Side-chain changes in a nanobody designed against 5'-methylthioadenosine phosphorylase

The target was 5'-methylthioadenosine phosphorylase from Alphaproteobacteria, or possibly one domain of it. The site was a largely helical surface combining nonpolar and charged side chains. Every structure and binding outcome described here was computed, not measured.

Target sequence: MKRLIFALAATLTTGTAAADGFVMGAGRWTCEQVLTIAAQAEGSEFEQLAGWLMGFWSHATFQRETRFIDIVEDVGGRGIFDATMGECQRAPGDTQLYIVSRSMIENTK

Starting nanobody (VHH) sequence: QVQLVESGGGLVQAGGSLRLACIASGRTYTIYAVAWFRQAPGKEREFVAAITIVWGDTYYGESVKGRFTISRDNAKNTVYLQMNRLKPEDTAVYFCAAEGYGDNDGLGPEDFDFWGQGTQVTVSS

Residues were numbered sequentially along each chain, without an antibody numbering scheme. Each mutant was made from the best design so far and compared with it. All changes were in the binder.

1. W55→D replaced a CDR2 tryptophan that lay against target F46, R78 and F81 and hydrogen-bonded to target D82. The predicted effect on binding was strongly detrimental. The mutant could not be placed reliably on the target. Aspartate probably left the phenylalanines uncovered while bringing negative charge close to D82.

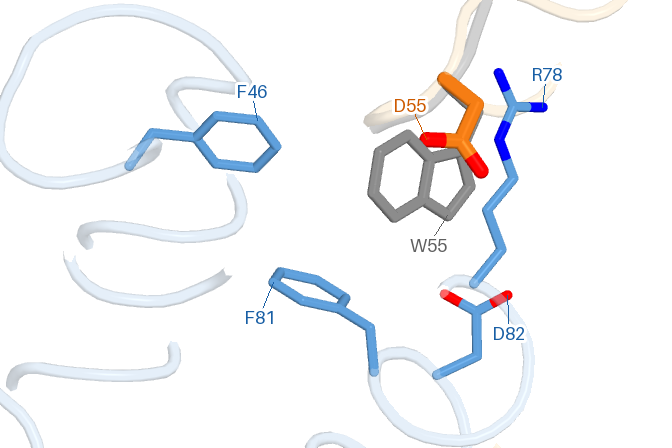
W55→D near target F46, R78, F81 and D82, with the old side chain in gray, the new one in orange and target residues in blue. Throughout, dashed lines are the polar contacts of just the one model drawn; a bond that most other predictions lack is treated as absent in the text.

2. D57→E lengthened a CDR2 residue salt-bridged to target R78, and Y101→W enlarged a CDR3 residue resting on target D82, M85, G86 and Q89. With both, the modelled complex seemed far more loosely bound. No dependable binding geometry emerged. Either larger side chain might have fitted poorly.

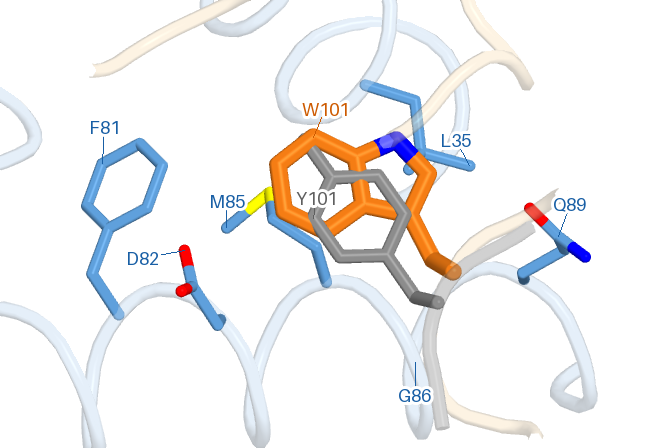
Y101→W near target D82, M85, G86 and Q89.

3. I53→Y altered a CDR2 residue that grazed target A39 and A41, while D57→N neutralized the partner of target R78. The mutant's predicted association was heavily disfavored. Its position on the target was uncertain. Loss of the salt bridge or crowding by the new ring could have been responsible.

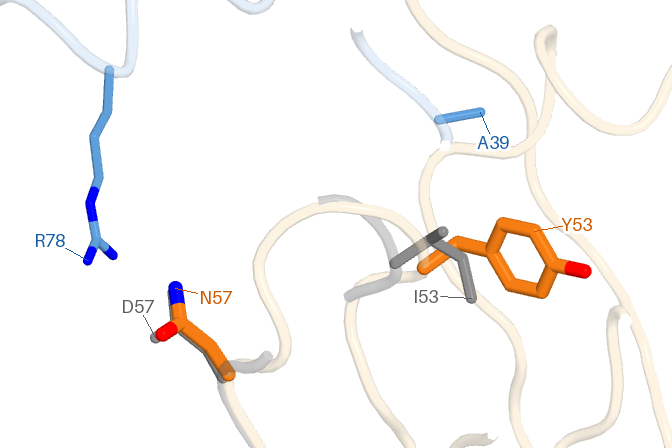
I53→Y and D57→N near target A39 and R78.

4. Y32→E replaced a CDR1 ring lying against target D82, and I53→L reshaped the side chain bordering target A39 and A41. The expected result was a large loss of binding. No trustworthy complex was obtained. Repulsion between the glutamate and D82 was plausible, although the leucine could also have contributed.

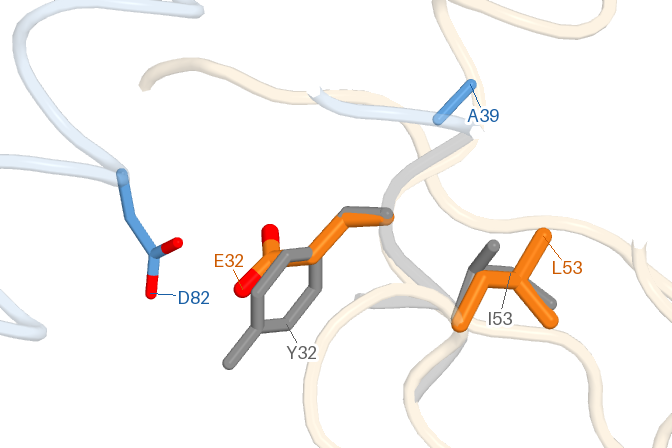
Y32→E and I53→L near target D82 and A39.

5. T30→N altered a CDR1 residue in contact with target Q89. Predicted recognition of the target improved, and this became the best design so far. Asparagine kept the contact, and the backbone of binder Y101 gained a hydrogen bond to Q89. The new amide may have helped orient the glutamine toward CDR3.

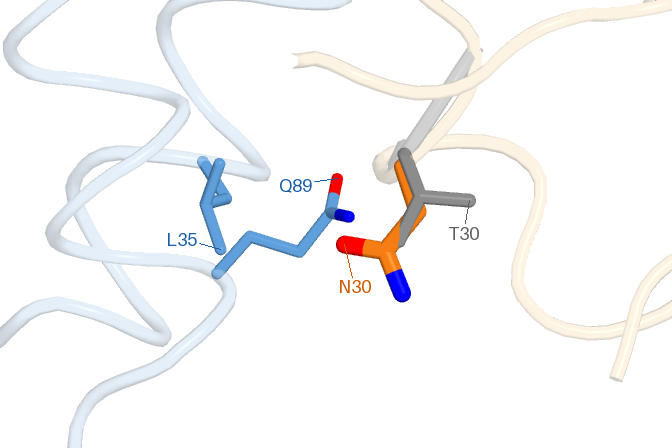
T30→N near target L35 and Q89.

6. Y101→N removed the ring covering target D82, M85, G86 and Q89, at the position whose backbone now bonded to Q89. The change was predicted to destabilize the complex severely. The binding mode became unclear. A small amide probably could not cover the methionine and the flat patch of helix at G86.

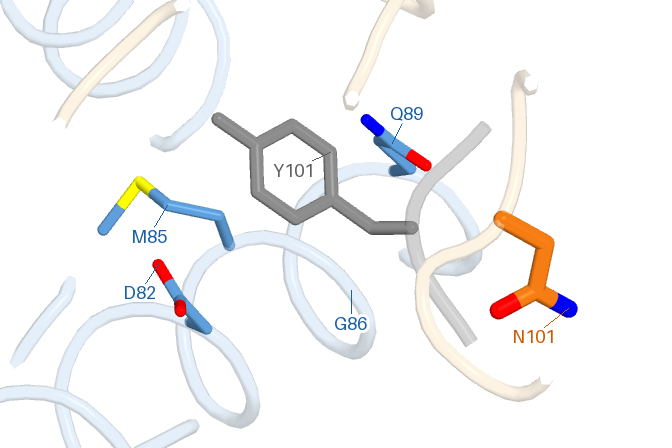
Y101→N near target D82, M85, G86 and Q89.

7. Y32→W enlarged the aromatic residue resting on target D82. The computed effect on binding was detrimental. Tryptophan formed a hydrogen bond to D82, but the bond from the binder's Y101 backbone to target Q89 disappeared. The larger ring may have nudged CDR3 aside, costing more than it gained.

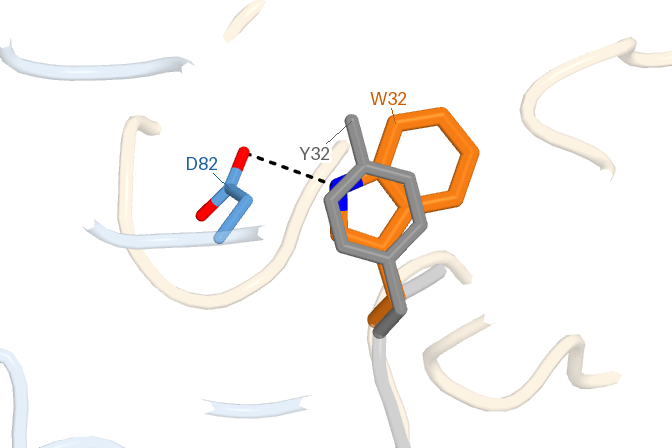
Y32→W beside target D82.

8. D57→E, now alone, added a methylene to the residue paired with target R78. The modelled complex seemed much more loosely bound. It had no well-defined arrangement despite the conserved charge, suggesting that the salt bridge depended on aspartate's shorter reach. This change could have sufficed to explain mutant 2, leaving the effect of Y101→W unresolved.

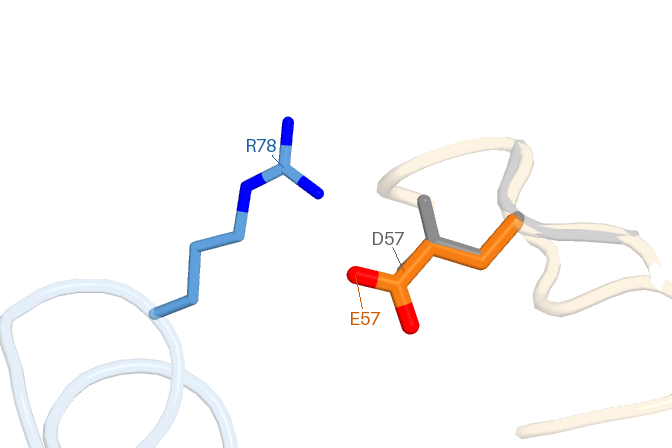
D57→E beside target R78.

9. Y29→M replaced a CDR1 ring touching target L35, and A33→I enlarged a residue with no persistent target contact. Association was predicted to be favored over the best design so far, and both changes were carried forward. Methionine still touched L35, I33 made no lasting contact, and binder R27 gained a salt bridge to target E32. The flexible methionine may have let the loop settle closer, or isoleucine may have supported it from within.

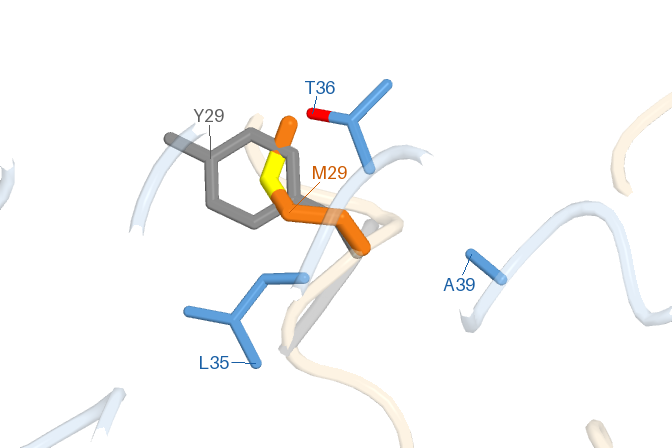
Y29→M near target L35, T36 and A39.

10. Y32→L put a branched aliphatic side chain in place of the ring against target D82. A large loss of binding was expected. The mutant had no reliable placement. Leucine lacked both the flat face and the polar group of tyrosine, so it probably suited this acidic spot poorly.

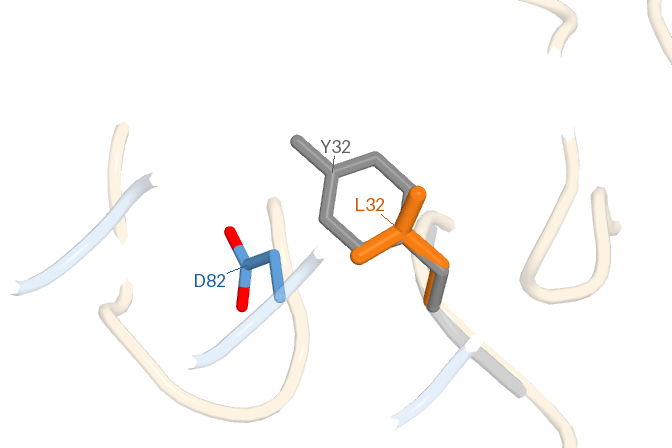
Y32→L beside target D82.

11. Y32→N shortened the residue against target D82, and G100→V added a side chain where CDR3 brushed target Q89. Predicted recognition was far poorer. N32 only skimmed D82, and V100 made no more than glancing contact with Q89. Lost ring contact or a strained loop without its glycine could each have explained the decline.

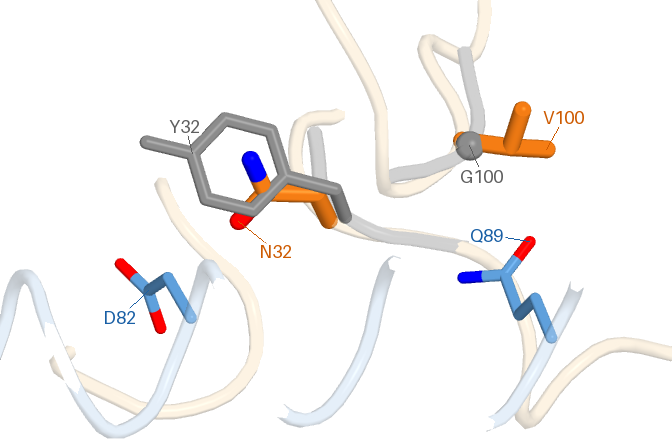
Y32→N and G100→V near target D82 and Q89.

12. R27→Y replaced the CDR1 partner of target E32, and Y101→H placed a smaller ring at the position covering target D82, M85, G86 and Q89. Together they were predicted to destabilize the complex greatly. No credible bound arrangement was found. Tyrosine could not form the salt bridge and histidine offered less nonpolar surface, but their effects were not separated.

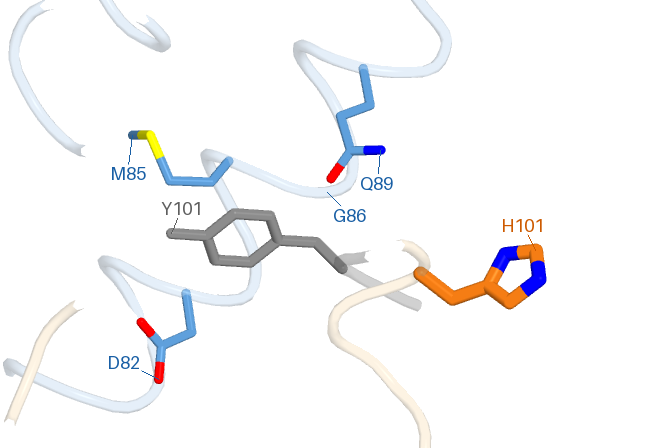
Y101→H near target D82, M85, G86 and Q89.

13. V54→I enlarged a CDR2 residue by then nestled against target A38, F46 and F81, while Y101→S removed the ring over target D82, M85, G86 and Q89. The predicted effect was strongly detrimental. The binder's position was left in doubt. Given mutant 6, losing the ring was a likely cause, so isoleucine could not be judged independently.

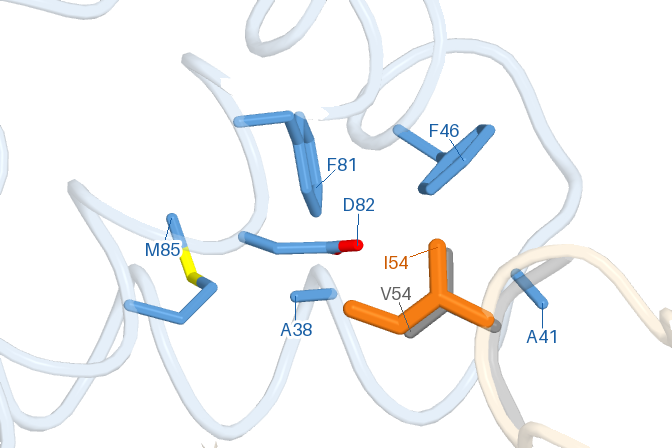
V54→I near target A38, F46 and F81.

14. E99→R and D103→Q replaced acidic CDR3 residues that had no steady contact with the target. The modelled complex seemed more tightly bound, and both changes were retained. Neither new residue engaged the target consistently, so contacts did not explain the gain. Reduced negative charge may have suited a site containing E32 and D82, or altered the loop's preferred shape.

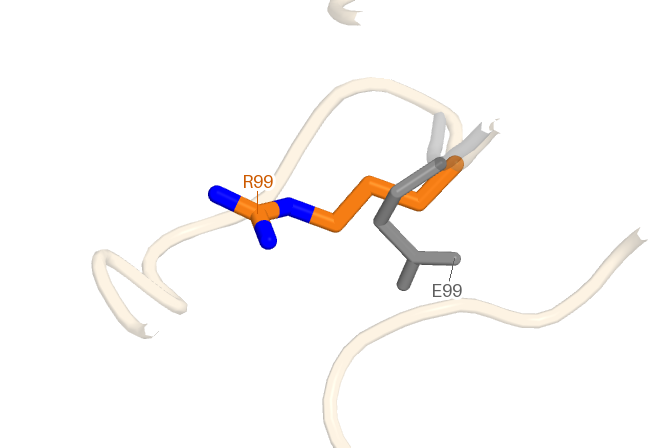
E99→R, with no target residue close enough to be drawn.

15. M29→F restored an aromatic ring at the position touching target L35. Predicted association was heavily disfavored. Phenylalanine kept that contact, but the salt bridge from binder R27 to target E32 was lost. The bridge had also been absent with tyrosine here, suggesting that a rigid ring hindered the loop's approach.

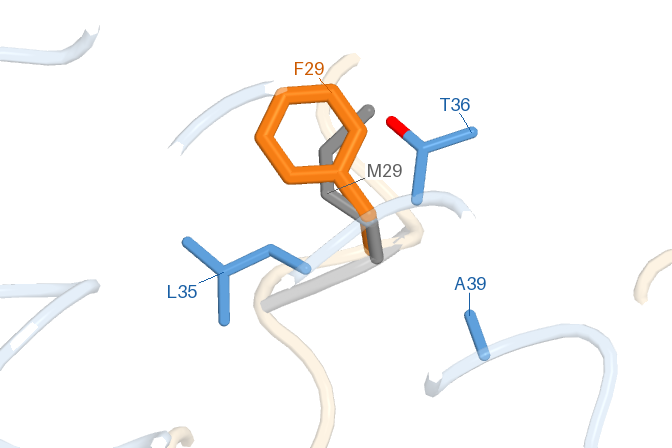
M29→F near target L35, T36 and A39.

16. Y101→N was revisited in the updated background, where tyrosine still covered target D82, M85, G86 and Q89 and bonded to Q89 through its backbone. The expected result was again a large loss of binding. No convincing complex formed, so the intervening gains apparently could not compensate for the missing ring.

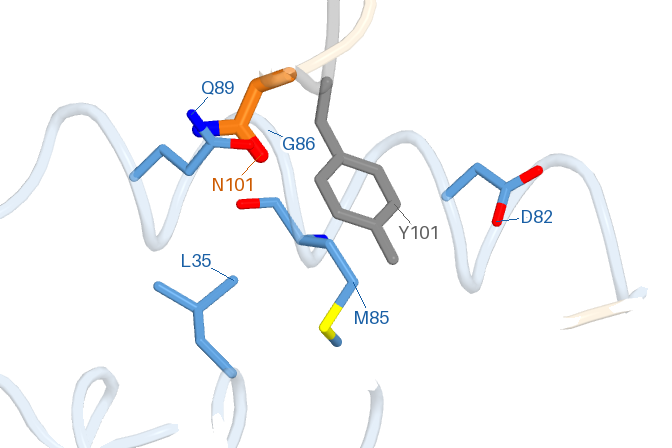
Y101→N near target D82, M85, G86 and Q89.

The best design overall was mutant 14, carrying Y29→M, T30→N, A33→I, E99→R and D103→Q. It was predicted to bind far better than the starting nanobody, with a confidently modelled interface that also included a hydrogen bond from framework N74 to the backbone of target A39.

Final sequence: QVQLVESGGGLVQAGGSLRLACIASGRTMNIYIVAWFRQAPGKEREFVAAITIVWGDTYYGESVKGRFTISRDNAKNTVYLQMNRLKPEDTAVYFCAARGYGQNDGLGPEDFDFWGQGTQVTVSS

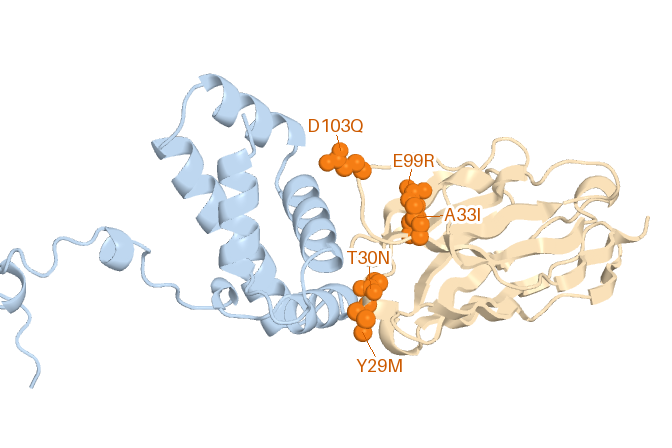
The whole final complex, with the target in pale blue, the binder in pale orange and side chains that differ from the start as orange spheres.

The predictions favored an aromatic core on the binder: W55 against target F46, R78 and F81 with a hydrogen bond to D82, Y32 against D82, and Y101 across the helix from D82 to Q89. Beside it, V54 met the nonpolar target patch of A38, F46 and F81, and the short acidic D57 paired with target R78. In CDR1, they favored a flexible nonpolar M29 on target L35, an N30 amide beside target Q89, and an arrangement allowing R27 to reach target E32. Less acidic residues at 99 and 103 were favored as a pair.

The predictions argued against aspartate at binder position 55, a small polar residue at 101, leucine or tryptophan at 32, and phenylalanine at 29. Even the conservative glutamate at 57 was disfavored, suggesting that this site required matching length and shape as well as charge.